The target is a YCII-related domain-containing protein from Alcanivoracaceae.

Target sequence: MKYLCLVYIDEQRLAALPRQALDRLAADSAAYDSALQQRHCVLDARCLRSAQLATTVRPGHPDANVPLITDGPYADTSEQLSGYMLIEAGDLDQAIRIAAQIPAGALGCVEIRPLGP

Starting nanobody, numbered sequentially along the chain: QVQLQESGGGLVQAGGSLKLSCTASGLRDNVRFMGWFRQIARKKREFVASIRIRSGTTNYLDSVKGRFIISRDDAKNTLYLQMNSLKPEDTAVYYCAAEFSLWSSSFGFNLLYWGQGTQVTVSS

Folding the sequences together gives this model.
């Protein structure tokens, strides 16, 4: 079964980390990526650029049928979508185990969404 | 700690030129992009130009293409924006930005650091 893992990170907390903590996070992340590649359970994964570079589009406008375009992410929250990972897992419990080991977890969360039929 | 400091802003007549500089300190080895953004009064920050550090590939906002030239001096760790044929519509605060990735793998996150901005004012 396919699950989309949505990785949310507080970019201010990440940017405030001392260099040594950033280096440990990078090393732990590289190690986990290698382990997941050996398991062949990752179908696709990408990191996203800063949420400050996002554009939000609302296609319809009631009065003029013109899209509303605003800068920034649609949600004004401290934790912002920073990446995704599409995985193949036997069940939700396995997907949770994979997501729980993502090293950036202390800086945000991972939202697991099953793919639709 | 990453620090970006812009200079070279000022007042210039329409049709004139300015060259912005951004000196960087504390950059990590995995800097992917550097670039320029601008904020026009009461509007949101918009992309102007970027350069990919490894390849030198540049990208520009359509309205500045052919007038603005981004470049970088690796030895001085300095990013430049040559702004030619300036128009009143180019009046804005210009920000230097640097983006790096902590990972080069499928688990990545990108950090975007900003300078304090430099005012460019183009008079008629």
């Amino acid at each position: 079964m396919k699950y989309l893992c949505l990785v949310y990170i507080d970019e201010q907390r990440l940017a405030a980390l001392p260099r040594q903590a950033l280096d440990r996070l990078a090393a732990d992340s590289a190690a986990y990526d290698s382990a997941l590649q050996q398991r062949h359970c990752v179908l696709d994964a990408r990191c996203l650029r800063s949420a400050q570079l996002a554009t939000t589009v609302r296609p319809g406008h009631p009065d003029a049928n013109v899209p509303l375009i605003t800068d920034g992410p649609y949600a004004d929250t401290s934790e912002q979508l920073s990446g995704y990972m599409l995985i193949e897992a036997g069940d939700l419990d396995q997907a949770i185990r994979i997501a729980a080991q993502i090293p950036a977890g202390a800086l945000g969360c991972v939202e697991i969404r099953p793919l639709g039929p | 700690q990453v620090q970006l400091q812009e200079s070279g802003g000022g007042l210039v007549q329409a049709g004139g030129s300015l060259k912005l500089s951004c000196t960087a300190s504390g950059l990590r080895d995995n800097v992917r992009f550097m670039g320029w953004f601008r904020q026009i009064a009461r509007k949101k920050r918009e992309f102007v130009a970027s350069i990919r550090i490894r390849s030198g590939t540049t990208n520009y906002l359509d309205s500045v293409k052919g007038r603005f030239i981004i470049s970088r001096d690796d030895a001085k760790n300095t990013l430049y924006l040559q702004m030619n044929s300036l128009k009143p519509e180019d009046t804005a605060v210009y920000y230097c930005a640097a983006e790096f990735s902590l990972w080069s793998s499928s688990f990545g996150f990108n950090l975007l650091y900003w300078g304090q901005g430099t005012q460019v004012t183009v008079s008629s």

All structures and binding effects here are computed predictions rather than measurements.

Binding-wise, the F107N/Y113Q mutant is predicted to be impaired. Both replacements swap a CDR3 aromatic for a polar amide. Neither this mutant nor the starting design settles into a reliable pose, so contacts cannot explain the drop. The start remains the baseline.

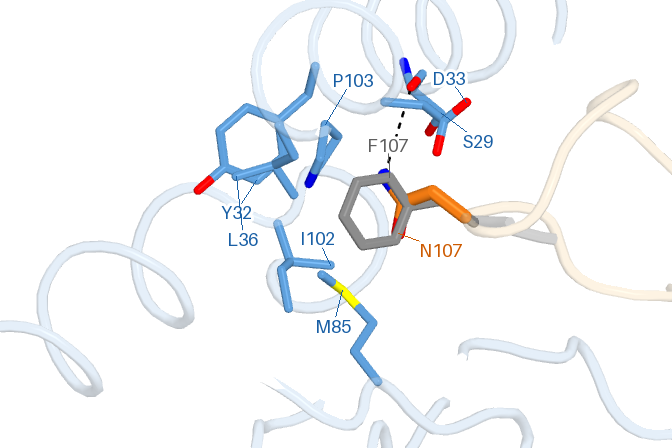
F107N near target Tyr32, Asp33, Leu36 and Met85, with the old side chain gray, the new one orange and target residues blue. Only one of the repeated predictions is pictured each time, with dashes for its possible hydrogen bonds; the discussion ignores those that don't recur across predictions.

With N110Y in CDR3, the predicted hold on the target is tighter. A credible pose appears, with Tyr110 lying against target Cys47, Leu48 and Arg49. The ring probably offers this stretch a broad packing surface that asparagine cannot. This becomes the baseline.

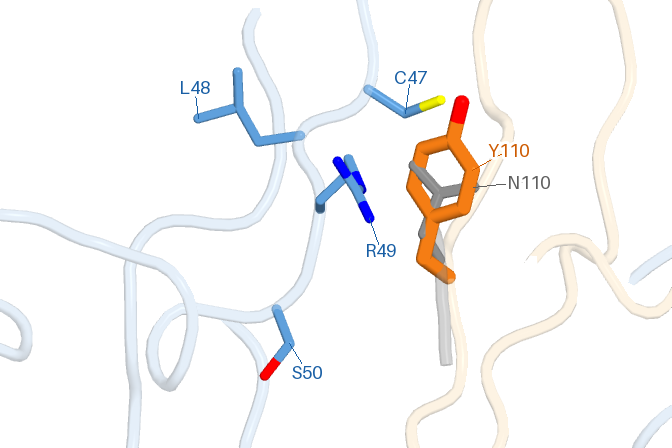
N110Y beside target Cys47, Leu48, Arg49 and Ser50.

The F107S/L111V/L112S mutant is expected to bind far less strongly than the baseline, and the pose becomes uncertain. In the baseline, Phe107 packs against target Tyr32, Asp33, Leu36 and Met85, Leu111 against target Leu14 and Leu22, and Leu112 against target Ser50. Shrinking all three CDR3 side chains likely removes too much hydrophobic surface, though none can be blamed individually.

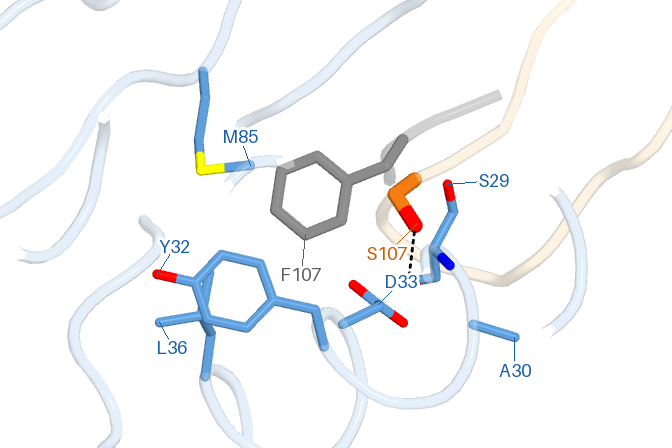
F107S near target Tyr32, Asp33, Leu36 and Met85.

For R52E in CDR2, modelled binding is essentially unchanged. Arg52 sits near another positive charge, target Arg49. Glutamate removes that pairing but finds no steady partner, which may be why it gains nothing. The baseline keeps Arg52.

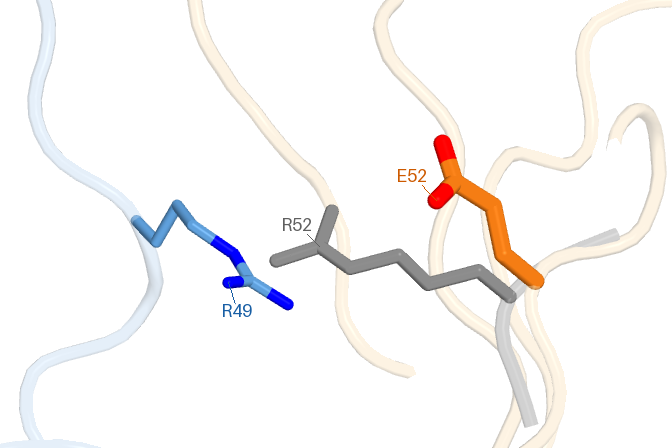
R52E near target Arg49.

S105P in CDR3 gives a looser predicted hold. Ser105 hydrogen bonds to target Asp33, whereas proline only rests against it. Losing that bond plausibly outweighs moving the binder's Arg52 away from target Arg49, so serine stays.

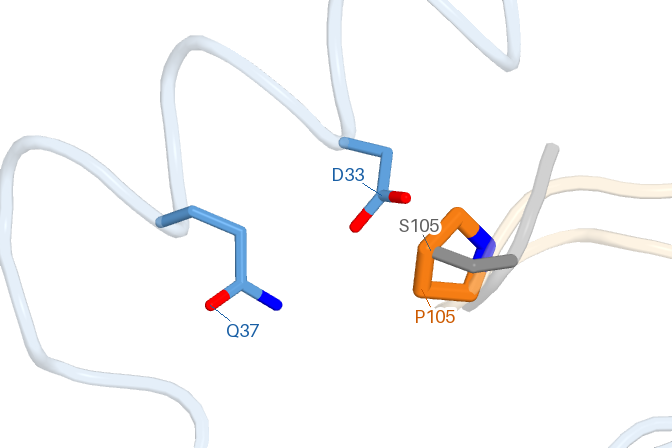
S105P beside target Asp33 and Gln37.

The L102F/L111F/L112V mutant is computed to bind far more weakly than the baseline, with no dependable pose. The binder's Leu102 and Leu111 both touch target Leu22, so two rings might crowd that spot. Valine also shortens the side chain facing target Ser50, and these effects cannot be separated.

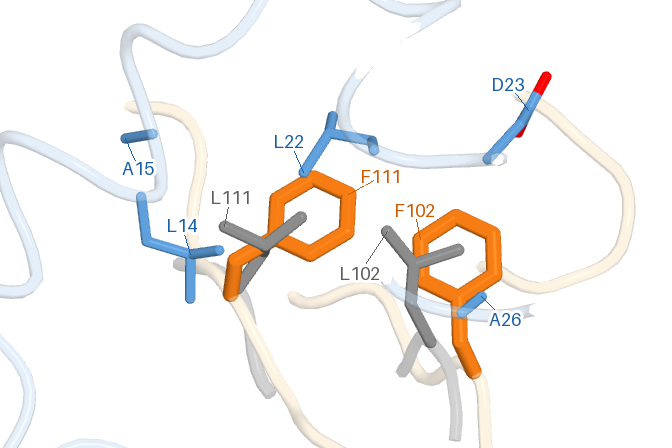
L111F and L102F near target Leu14, Ala15, Leu22 and Ala26.

R28K/E99L leaves predicted binding severely impaired. In the baseline, CDR1 Arg28 forms a salt bridge with target Asp23 despite lying against target Arg19, and CDR3 Glu99 forms one with target Arg49. The mutant has no well-defined pose. Lysine keeps its charge while leucine has none, making Glu99 the likelier loss, but neither replacement is tested alone.

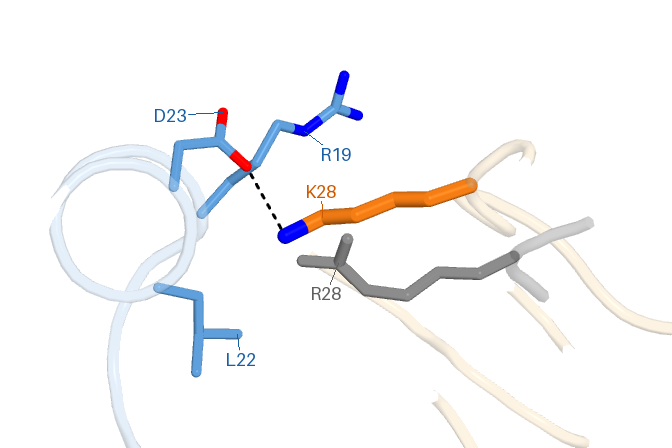
R28K near target Arg19, Leu22 and Asp23.

With R52E/S106R/F107L, the modelled hold tightens. Ser106 hydrogen bonds to target Asp33, while Arg106 makes a salt bridge with it and also reaches target Ala45. Leu107 keeps the contacts with target Tyr32 and Asp33, trading Leu36 and Met85 for Ser29. The binder's Phe109 also picks up target Leu22. Glu52 still has no steady partner, so the new charge pair is an attractive but unisolated explanation. All three replacements enter the baseline.

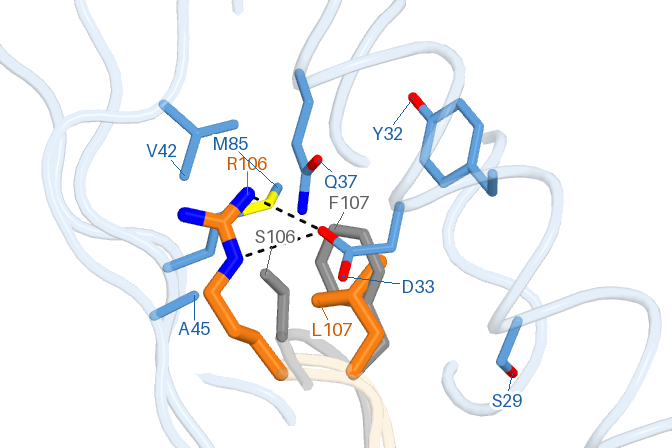
F107L and S106R beside target Ser29, Tyr32, Asp33 and Ala45.

The R32E mutant, altered in CDR1, is predicted to bind more strongly than the baseline. Arg32 has no steady contact, and Glu32 only grazes target Arg49. However, the binder's Glu52 now forms a salt bridge with that arginine, its Glu99 hydrogen bonds to the backbone of target Ser50, and its Leu112 reaches target Gln52. Reversing a nearby positive charge probably helps the binder's acidic side chains settle around target Arg49. R32E is carried forward.

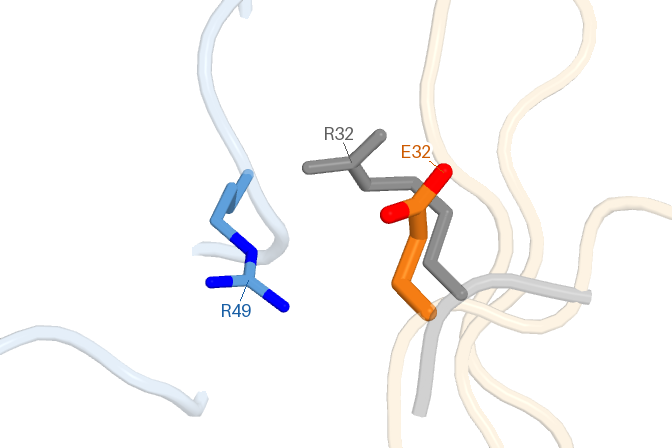
R32E near target Arg49.

Computed binding is impaired for R28T/S105P/F109P. Phe109 covers target Leu14, Leu22, Leu25 and Ala26, but Pro109 retains only Leu14. Pro105 gives up the packing on target Ala30 and Asp33, and Thr28 scarcely meets target Arg19. The binder's Ser104 also loses its hydrogen bond to the backbone of target Ala26. Two prolines may distort CDR3, although the cause is not isolated. The baseline stands.

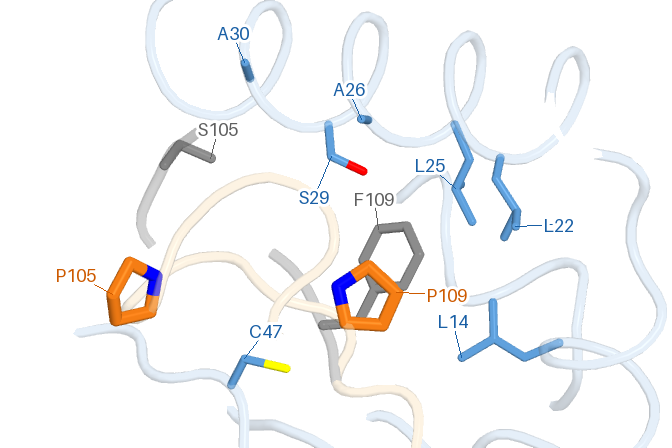
F109P and S105P near target Leu14, Leu22, Leu25, Ala26 and Cys47.

F33S/R106S/L107F makes the predicted hold far looser. Phe107 regains its broad packing, including target Leu36 and Met85, but Ser106 offers target Asp33 only a hydrogen bond in place of the salt bridge. In CDR1, Ser33 loses the contact that Phe33 makes with target Leu53, and the binder's Glu99 loses its bond to target Ser50. Extra packing at one position apparently cannot offset these losses.

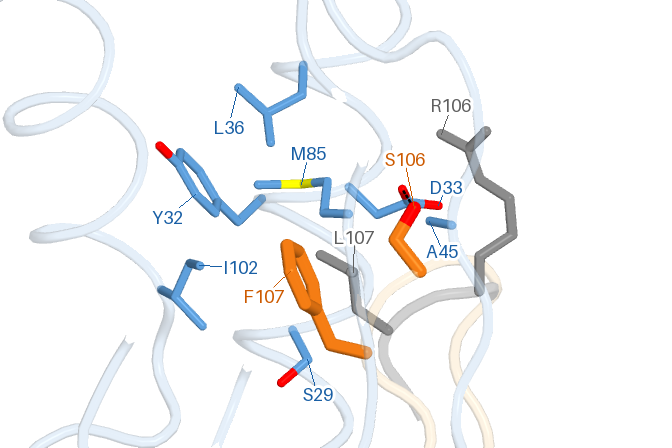
L107F and R106S beside target Tyr32, Asp33, Leu36 and Met85.

The R106L/L107K/Y113F mutant is expected to bind much less strongly than the baseline. Neither Leu106 nor Lys107 holds a steady contact, so both lose target Asp33, while Phe113 meets target Ala15 just as tyrosine does. Moving the positive charge one position along does not recreate the salt bridge, which suggests that its placement matters.

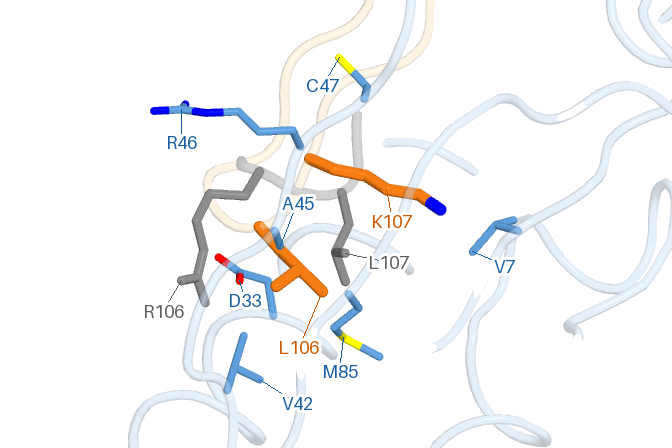
R106L and L107K near target Asp33, Ala45, Cys47 and Met85.

For L102I/W103G/L112M, all in CDR3, modelled binding is improved. Met112 keeps leucine's contacts with target Ser50 and Gln52 and adds Leu53. Ile102 holds target Leu22 but releases Ala26, and position 103 makes little contact as either tryptophan or glycine. The binder's Leu107 gains target Ser29 and Met85. Methionine's reach and glycine's flexibility could both contribute, and the three go into the baseline together.

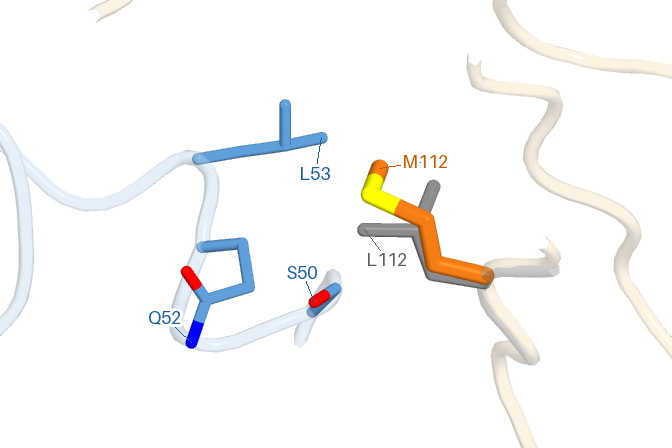
L112M beside target Ser50, Gln52 and Leu53.

Tried on this baseline, S105P makes the predicted hold neither tighter nor looser. Position 105 now forms a backbone-to-backbone hydrogen bond with target Cys47, which proline preserves while adding packing on target Arg46. Serine no longer has a bond to target Asp33 to lose, which may explain why proline is now tolerated. Ser105 stays in the baseline.

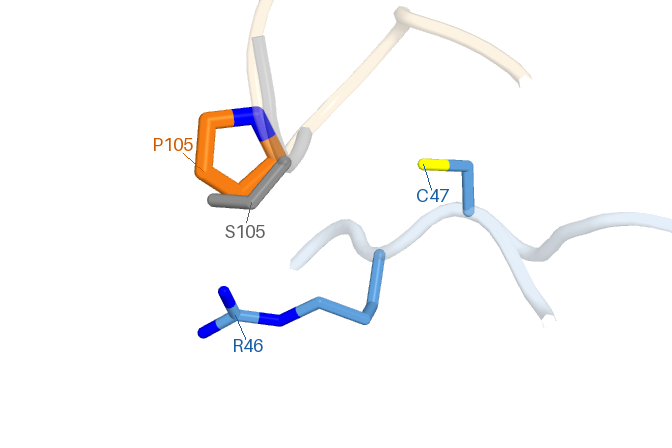
S105P beside target Arg46 and Cys47.

The F109A mutant is computed to bind about as strongly as the baseline. Phe109 packs on target Leu14, Leu25 and Ala26, whereas alanine only brushes the surface, and the binder's Arg106 loses its backbone bond to target Cys47. Compensation seems likely, since the binder's Ile102 takes over target Leu25 and Ala26 and its Ser104 bonds to target Asp33. Phe109 is retained.

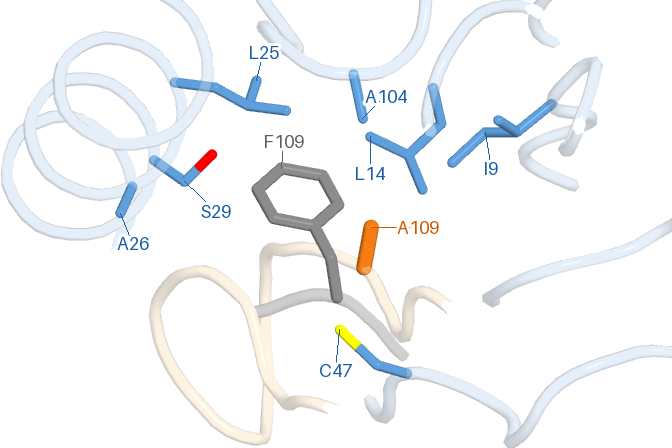
F109A near target Ile9, Leu14, Leu25, Ala26 and Cys47.

Predicted binding is effectively unchanged by R54S in CDR2. Neither side chain engages the target steadily. The binder's Leu107 slips off target Ser29 and Met85 without evident cost, and the baseline keeps Arg54.

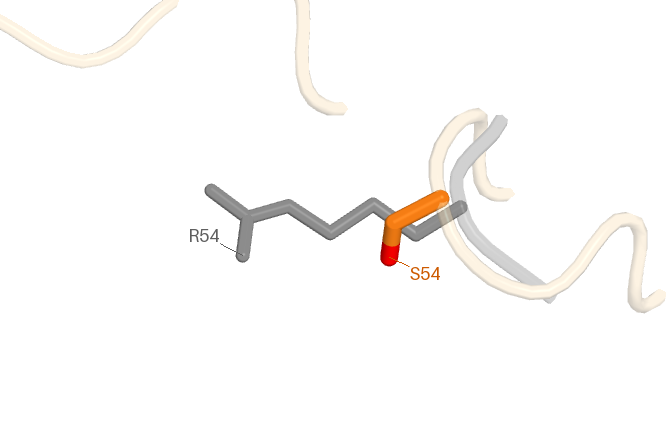
R54S, with no target residue close enough to be drawn.

With S105P/L111V, the modelled hold is tighter. Pro105 again packs on target Arg46 and keeps the backbone bond to target Cys47. Val111 retains leucine's contacts with target Leu14 and Ala15 but drops Leu22. Since S105P alone is neutral on this baseline, the gain points to valine or to the pairing, though the contacts do not show why. Valine's earlier appearance in a much weaker mutant came with two serine replacements. Both replacements are kept.

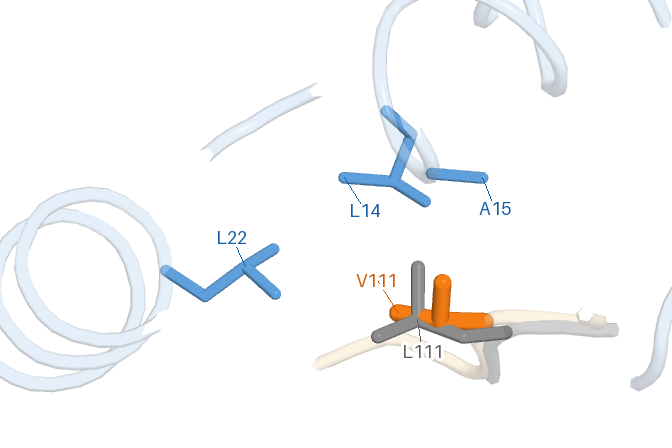
L111V beside target Leu14, Ala15 and Leu22.

That mutant is the overall best, with a confidently modelled interface and far better predicted binding than the start. It carries R32E/R52E/L102I/W103G/S105P/S106R/F107L/N110Y/L111V/L112M.

Final sequence: QVQLQESGGGLVQAGGSLKLSCTASGLRDNVEFMGWFRQIARKKREFVASIEIRSGTTNYLDSVKGRFIISRDDAKNTLYLQMNSLKPEDTAVYYCAAEFSIGSPRLGFYVMYWGQGTQVTVSS

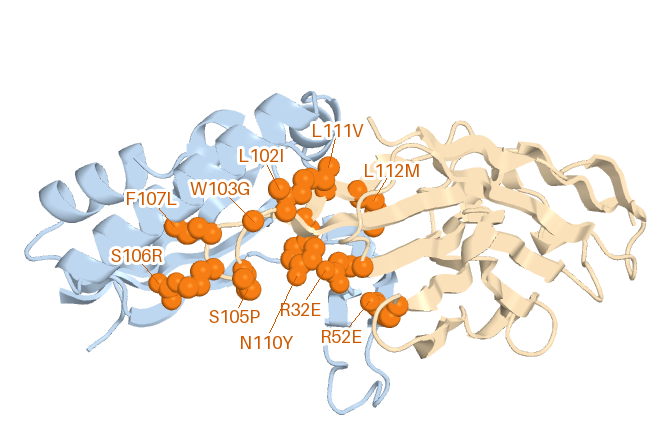
The whole final complex, with the target pale blue, the binder pale orange and side chains that differ from the start as orange spheres.

The predictions favor an interface carried mainly by CDR3, with tyrosine at binder position 110 against target Cys47 through Arg49. They also favor matched charges: glutamates at binder positions 32, 52 and 99 around target Arg49, and arginine at 106 facing target Asp33. The binder's Arg28 pairs with target Asp23, and its positions 105 and 106 make backbone bonds to target Cys47, with proline at 105 suitable only in the later loop arrangement.

Around target Leu14, Ala15 and Leu22, the predictions prefer modest aliphatic side chains, namely Ile102 and Val111 on the binder. Its Met112 and Phe33 cover target Leu53, while the ring at 109 and the arginine at 54 appear dispensable. Going mostly by combined replacements, the things to avoid are polar residues at binder position 107, added aromatic bulk at 102 and 111, serine at 33 or 112, and loss of the charges at 99 and 106.